# Side-chain swaps in a nanobody against a HEAT repeat protein

The target was a HEAT repeat domain-containing protein from Nitrospirales.

Target sequence: MYIKTDPKNSEGSSRTLLFHQDPDIRLDAALQLGGDTNRIADQRLALEALTTALEDPCSTVQEAVLQSLMRMSVKNG

Starting nanobody, numbered sequentially along the chain: QVQLQESGGGLVQAGGSLRLSCAVSGISSSNPTMYWYRQAPGKQRELVAIIFFDDIIEYADSAKGRFTISRDNTKNTVYLQMDNLKPEDTAVYYCNALVDLVHYWGQGTQVTVSS

Predicted complex (target, then binder):
């Protein structure tokens, strides 16, 4: 389902995760950051946004942030 | 040690402007991602603006059009220019640097906007 939000690239998803007031939309952004990108600059942007969002007040957003961080760390191996 | 020191806060009339500065020391990299947060009494700390390592800039909706984040890498300093200030902007403003995925915080500088 498409929802009118910020763009669905790493910059747009990072902005959405860090600033959007709706936790369901922040959750979607967190998941997209974890599944997004072969580019090194986008990977760093995503890691920084996800790391910043570990303190999100919503527990389901925090869980999505953790899932995405774990997905990105497996790509190391 | 990474250390951050904010300055430039103070008392200003509504509609006025302030420029906050954050001096960063103890870093070996030239372009850490930098943040401005603020916290009003009795409220949660909120993110106001980001300048990422690659100079992508993002703002909270409350700051868009009024606040401008920038940096001068020759001085290892990040700025927050705040224009058209409102009483609801009253808060302690904190800078934050993300270095090796660790957040480092300044001590904060008080901004008070009177009506």
């Amino acid at each position: 389902m498409y929802i009118k939000t910020d763009p669905k690239n790493s910059e747009g998803s990072s902005r959405t995760l860090l600033f959007h007031q709706d936790p369901d939309i922040r959750l979607d952004a967190a998941l997209q950051l974890g599944g997004d990108t072969n580019r090194i600059a986008d990977q760093r942007l995503a890691l920084e946004a996800l790391t910043t969002a570990l303190e999100d007040p919503c527990s389901t957003v925090q869980e999505a942030v953790l899932q995405s961080l774990m997905r990105m760390s497996v790509k190391n191996g | 040690q990474v250390q951050l020191q904010e300055s430039g806060g103070g008392l200003v009339q509504a509609g006025g402007s302030l420029r906050l500065s954050c001096a960063v020391s103890g870093i070996s990299s030239s372009n850490p991602t930098m943040y401005w947060y603020r916290q009003a009494p009795g409220k949660q700390r909120e993110l106001v603006a980001i300048i990422f390592f690659d100079d992508i800039i993002e703002y909270a909706d409350s700051a868009k059009g009024r606040f401008t984040i920038s940096r001068d890498n020759t001085k290892n300093t990040v700025y927050l220019q705040m224009d058209n200030l409102k009483p609801e902007d009253t808060a302690v403003y904190y800078c934050n640097a993300l270095v090796d995925l660790v957040h480092y915080w300044g001590q904060g500088t008080q901004v008070t906007v009177s009506s």

Every structure and outcome described here came from computed predictions of the interface, and none was measured.

## Leucine 101 to isoleucine

Swapping the binder's leucine 101 to isoleucine, in CDR3, was predicted to be very harmful. Leu101 had only grazed target Leu47, Glu48 and Thr51, yet the mutant could not be placed reliably on the target. Isoleucine branches closer to the backbone and may have altered the loop, but such light contacts did not explain so large a loss.

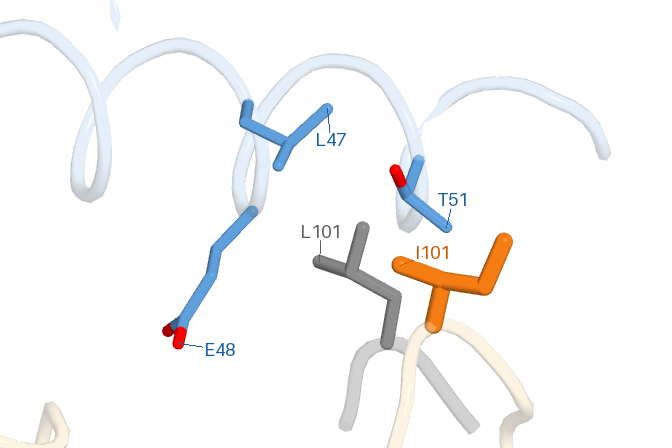
Leucine 101 to isoleucine, with the old side chain in gray, the new one in orange, and target Leu47, Glu48 and Thr51 in blue. Each close-up shows one of several predicted models, with close polar atoms joined by dashes; the description keeps to bonds found in a majority of the models.

## Tyrosine 35 to arginine

With tyrosine 35 changed to arginine in CDR1, the nanobody was expected to be a much weaker binder. Tyr35 had rested against target Thr52 and hydrogen-bonded to it, whereas the mutant had no trustworthy bound model. A long, charged side chain may have been hard to accommodate here.

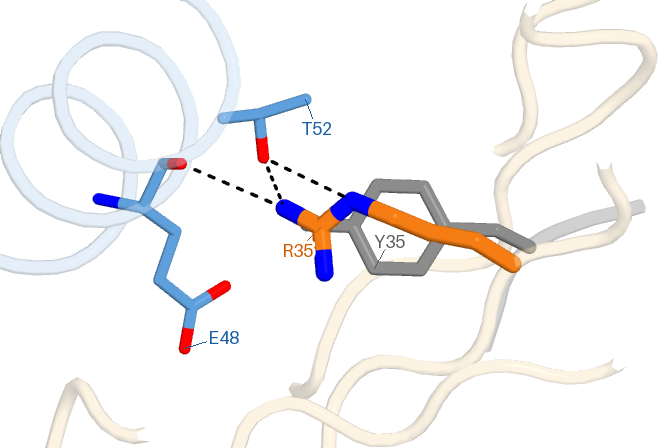
Tyrosine 35 to arginine, beside target Glu48 and Thr52.

## Glutamate 58 to arginine and histidine 103 to serine

This mutant combined glutamate 58 to arginine in CDR2 with histidine 103 to serine in CDR3, and the pair was predicted to be severely harmful. Binder Glu58 had formed a salt bridge with target Arg15, while binder His103 had packed against and hydrogen-bonded to target Thr52. No convincing complex emerged afterward. The new arginine might have repelled Arg15, but the two effects could not be separated.

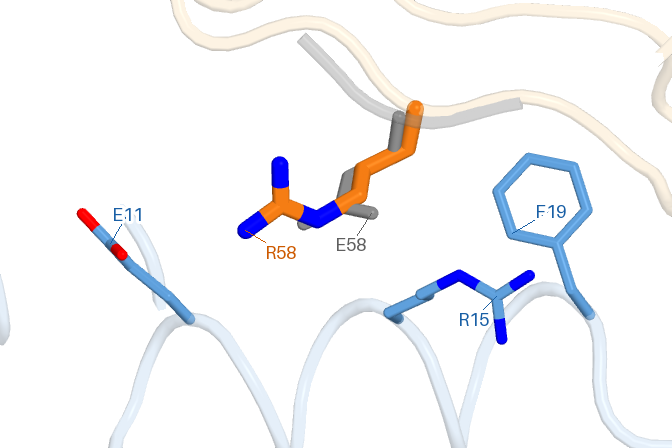
Glutamate 58 to arginine, with target Glu11, Arg15 and Phe19.

## Leucine 98 to histidine

A far weaker binder was expected from swapping leucine 98 to histidine in CDR3. Leu98 had lain against target Glu48, and the mutant's placement was uncertain. Even a glutamate offers a short hydrocarbon stretch for packing, which leucine may have matched better than a polar ring did.

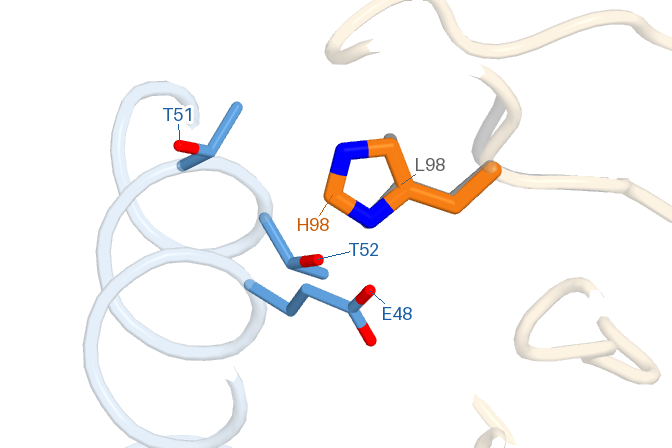
Leucine 98 to histidine, overlaid on the earlier design's pose, with target Glu48, Thr51 and Thr52.

## Phenylalanine 53 to aspartate

Changing phenylalanine 53 to aspartate in CDR2 was predicted to be harmful. The ring had covered target Ala41, Arg44, Leu45 and Glu48, whereas aspartate brought a negative charge near that same glutamate. Lost packing and repulsion probably both contributed. The wider interface shifted too: binder Thr33 lost its hydrogen bond to target Glu48, and new contacts, including binder Gln44 against target Pro57, did not compensate.

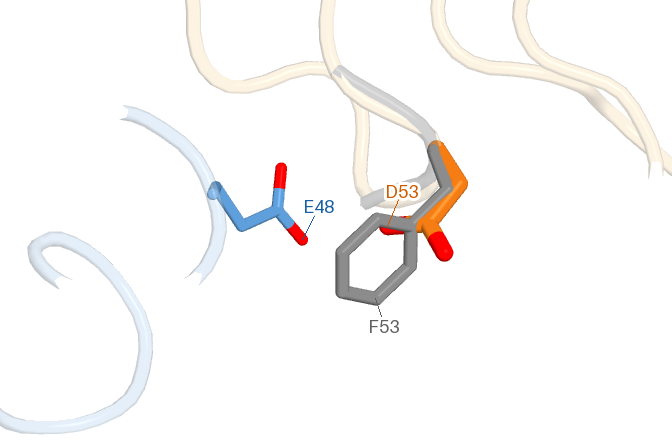
Phenylalanine 53 to aspartate near target Glu48, with the old binder superimposed on the new pose.

## Glutamate 58 to glutamine

The swap of glutamate 58 to glutamine in CDR2 was predicted to be helpful, and this mutant replaced the starting design as the current lead. Glu58 had paired with target Arg15, but also sat near the negative charge of target Glu11. Glutamine gave up the salt bridge, hydrogen-bonded to the target's Ser14 and Glu11 backbone, and packed against its Arg15 and Phe19.

An amide is about the size of a carboxylate, but it is neutral and can donate hydrogen bonds. The new contacts and relief from repulsion apparently outweighed the lost charge pair.

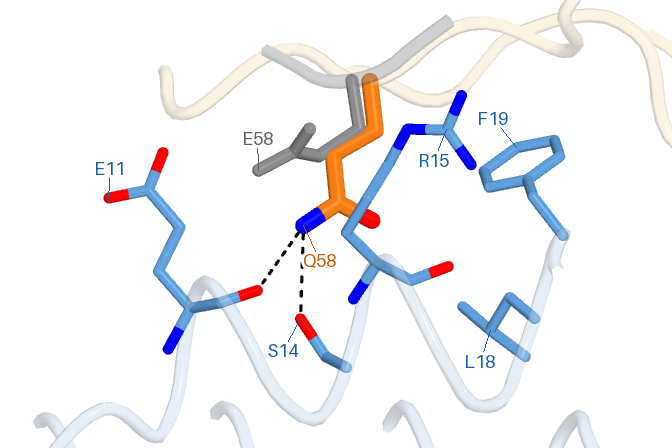
Glutamate 58 to glutamine, among target Glu11, Ser14, Arg15, Leu18 and Phe19.

## Asparagine 31 to glycine

Turning asparagine 31 to glycine in CDR1 was predicted to be harmless, with no gain to carry forward. Asn31 had only brushed target Arg44, and glycine made no lasting contact, so there was probably little to lose.

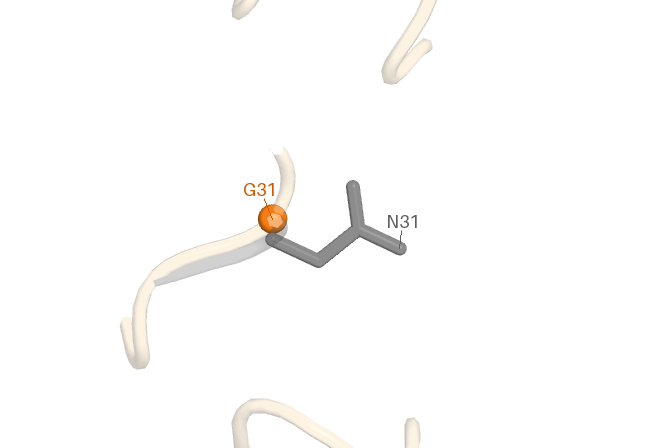
Asparagine 31 to glycine, with no target residue close enough to draw.

## Tyrosine 35 to arginine and tyrosine 59 to serine

Together, tyrosine 35 to arginine in CDR1 and tyrosine 59 to serine in CDR2 were expected to give a weaker binder than the current lead. Arg35 preserved the packing and hydrogen bond with target Thr52, but binder His103 stopped packing there. Ser59 lacked the backbone hydrogen bond that Tyr59 had made to target Arg15, although binder Gln58 gained a bond to that residue's backbone. Arginine alone had fared badly in the starting design, making it a plausible cause, but serine's share was unknown.

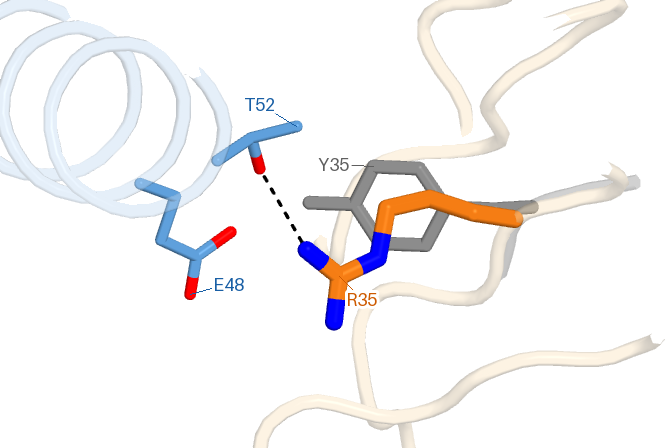
Tyrosine 35 to arginine, shown with target Glu48 and Thr52.

## Valine 102 to isoleucine

Predicted binding stayed about the same when valine 102 was changed to isoleucine in CDR3, and the swap was not kept. Neither side chain engaged the target consistently, so the extra carbon presumably had nothing there to pack against.

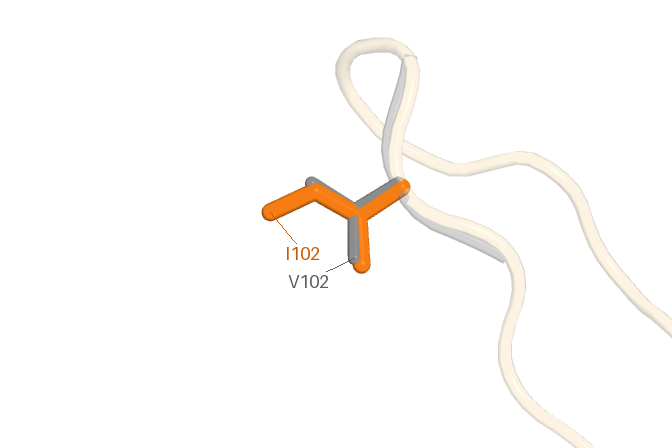
Valine 102 to isoleucine, with no target residue in drawing range.

## Tyrosine 59 to valine

The CDR2 swap of tyrosine 59 to valine was predicted to be harmless, leaving the current lead in place. Both residues hydrogen-bonded to target Arg15 through their backbone. A main-chain contact can survive a very different side chain if the local shape holds, as it seemed to here, though it had been lost in the double mutant containing serine.

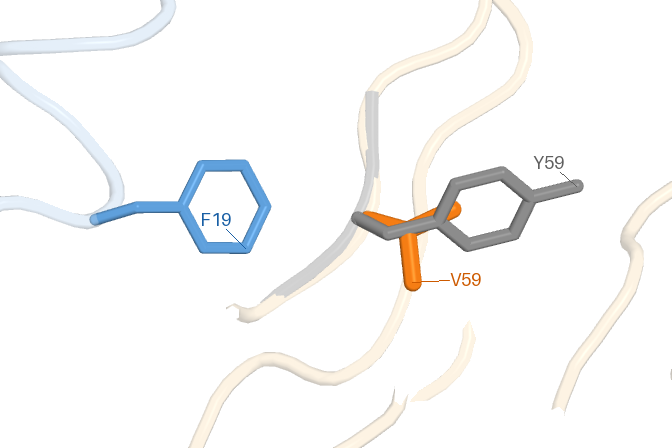
Tyrosine 59 to valine, next to target Phe19.

## Phenylalanine 53 to glycine

The mutant carrying phenylalanine 53 to glycine was expected to be a weaker binder. In the current lead, this CDR2 ring pressed against target Arg44, Leu45 and Glu48, while glycine scarcely reached Arg44. Because glycine added no charge, the result suggested that removing the ring was costly even without the repulsion that aspartate had brought.

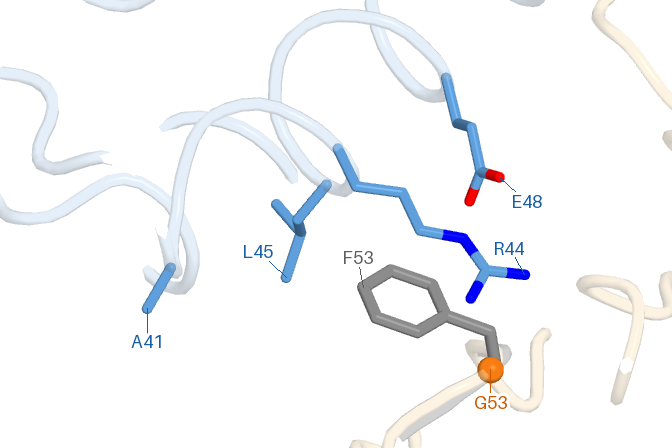
Phenylalanine 53 to glycine, facing target Ala41, Arg44, Leu45 and Glu48.

## Glutamine 58 to tyrosine

Swapping glutamine 58 to tyrosine in CDR2 was predicted to be highly harmful. Gln58 had hydrogen-bonded to the target's Ser14 and Glu11 backbone while lying against its Arg15 and Phe19. The mutant yielded no dependable bound arrangement. A bulky, rigid ring probably could not fit this site and reproduce the amide's bonding geometry.

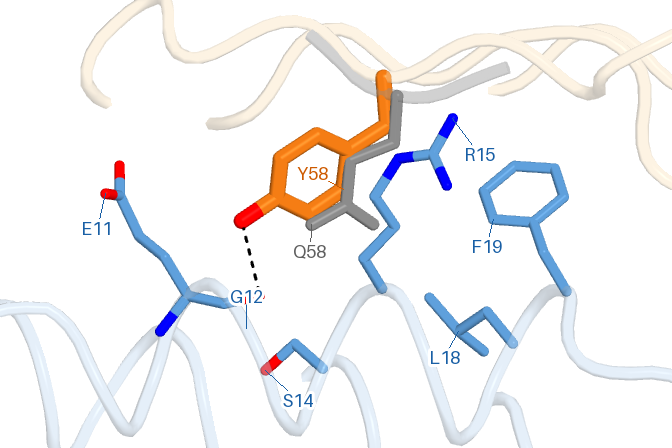
Glutamine 58 to tyrosine, with target Glu11, Gly12, Ser14, Arg15, Leu18 and Phe19.

## Leucine 98 to phenylalanine

Changing leucine 98 to phenylalanine in CDR3 was expected to produce a much weaker binder. Leucine had packed against target Glu48, and, as with histidine, the mutant could not be docked with confidence. A polar ring and a nonpolar ring had now both fared badly, which pointed to size or shape as a constraint beyond hydrophobicity.

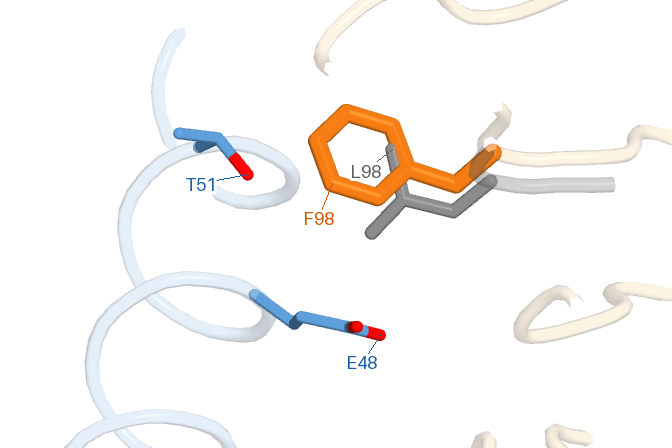
Leucine 98 to phenylalanine, beside target Glu48 and Thr51.

## Aspartate 54 to serine

Aspartate 54 to serine, in CDR2, was predicted to be harmless and was not adopted. Asp54 had made only glancing contact with target Leu45, and serine had no regular partner. The negative charge appeared dispensable.

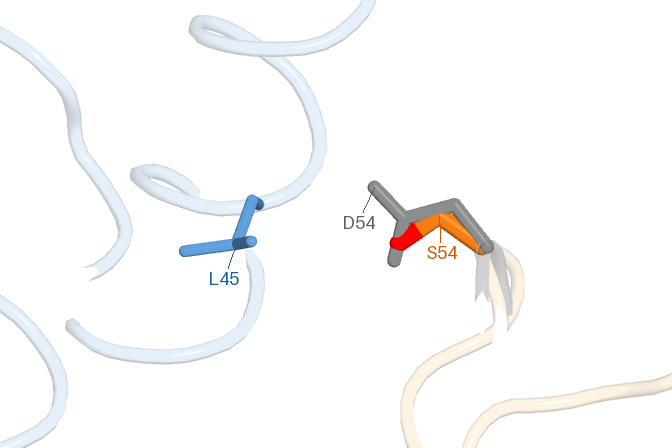
Aspartate 54 to serine, near target Leu45.

## Proline 32 to threonine and aspartate 54 to asparagine

A mutant with proline 32 to threonine in CDR1 and aspartate 54 to asparagine in CDR2 was expected to be a stronger binder, and both swaps joined the current lead. Neither made much direct contact. Thr32 skimmed target Arg44, where proline had had no stable contact, and Asn54 touched target Leu45 as lightly as aspartate had.

The clearer change was at neighboring binder Asn31, which gained backbone and side-chain hydrogen bonds to target Arg44. Removing proline's constraint may have let CDR1 settle closer, but neither swap was tried alone, so the credit belonged to the pair.

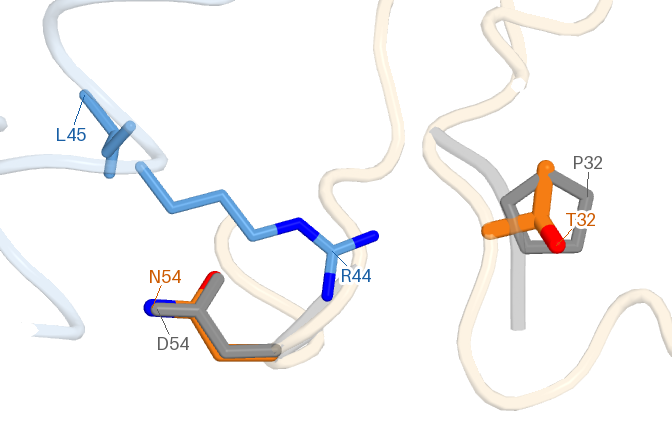
Proline 32 to threonine and aspartate 54 to asparagine, with target Arg44 and Leu45.

## Phenylalanine 53 to valine

The prediction for phenylalanine 53 to valine in CDR2 was a far weaker binder. Phenylalanine had spanned target Ala41, Arg44, Leu45 and Glu48, but valine packed only against Arg44. Binder Asn31 also lost its side-chain hydrogen bond to that arginine. Valine was hydrophobic, but apparently too short to cover this stretch of helix.

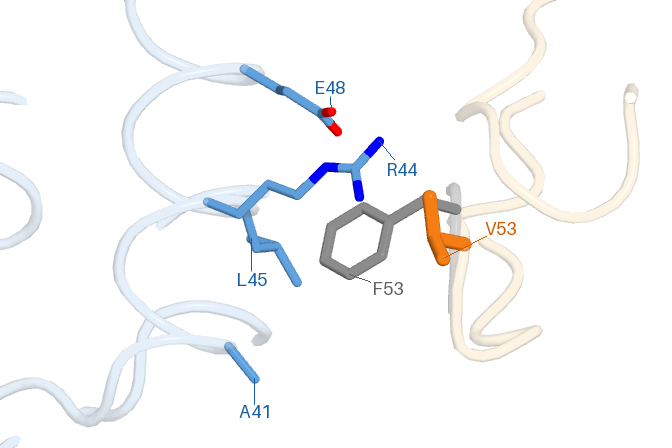
Phenylalanine 53 to valine, opposite target Ala41, Arg44, Leu45 and Glu48.

## Tyrosine 35 to serine

Changing tyrosine 35 to serine in CDR1 was predicted to be helpful, and the mutant became the current lead. Tyrosine's packing and hydrogen bond with target Thr52 disappeared, and serine made no persistent target contact. Elsewhere, binder Ile50 gained packing against target Leu18.

The local contacts did not explain the gain. A smaller residue may have allowed the surfaces to seat better, an interpretation that also fitted the poor results of both mutants with the long arginine here.

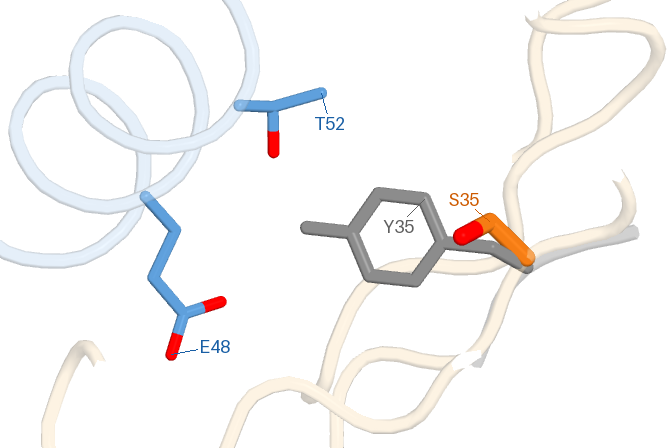
Tyrosine 35 to serine, alongside target Glu48 and Thr52.

## Asparagine 31 to glutamine

With asparagine 31 changed to glutamine in CDR1, the nanobody was expected to bind about as well as the current lead, which was retained. By this stage Asn31 hydrogen-bonded to target Arg44 only through its backbone. Glutamine did the same, so its extra length seemed to add nothing.

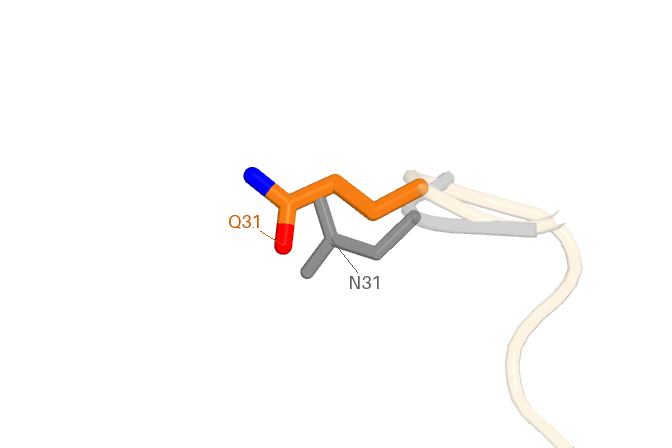
Asparagine 31 to glutamine, with no target residue near enough to show.

## Isoleucine 57 to threonine

The swap of isoleucine 57 to threonine in CDR2 was predicted to be harmless and was not carried forward. Neither residue held a contact with the target. Binder Phe53 picked up packing against target Ala41, without a clear effect on the outcome.

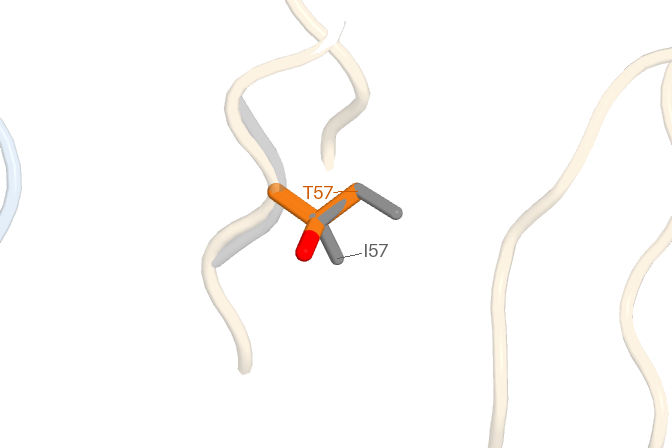
Isoleucine 57 to threonine, with no target residue close enough to appear.

## The resulting design

The best design overall carried glutamate 58 to glutamine, proline 32 to threonine, aspartate 54 to asparagine and tyrosine 35 to serine. It was expected to be a much stronger binder than the starting nanobody, and its interface was modelled with confidence.

Final sequence: QVQLQESGGGLVQAGGSLRLSCAVSGISSSNTTMSWYRQAPGKQRELVAIIFFNDIIQYADSAKGRFTISRDNTKNTVYLQMDNLKPEDTAVYYCNALVDLVHYWGQGTQVTVSS

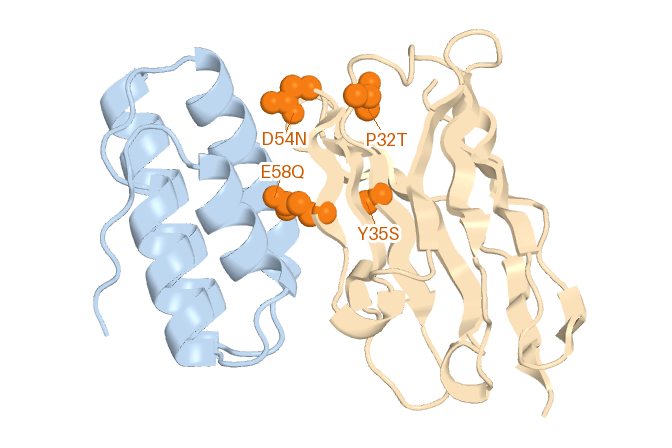
The whole final complex, with the target in pale blue, the binder in pale orange and the side chains that differ from the start as orange spheres.

## What this target wants from a binder

The predictions favored a neutral amide at binder position 58, able to hydrogen-bond to the target's Ser14 and Glu11 backbone. Nearby, target Leu18 and Phe19 formed a hydrophobic patch covered by binder Leu47 and Ile50, although those binder positions were never varied.

Along the target helix from Ala41 to Glu55, the predictions favored phenylalanine at binder position 53, against target Arg44 and Leu45. They also favored leucines at binder positions 98 and 101, both against target Glu48 in the final model, with Leu101 reaching target Leu47 and Thr51 as well. Polar support came from the binder's Asn31 backbone, Thr33 and Arg45, which met target Arg44, Glu48 and Glu55, respectively. A small serine was preferred at binder position 35, and Thr32 with Asn54 was favored as a pair.

Binder positions 31, 57 and 102 tolerated the swaps tried, as did 59 with valine. The predictions argued against small or acidic residues at 53, rings at 98, isoleucine at 101, arginine at 35, and tyrosine or a negative charge at 58.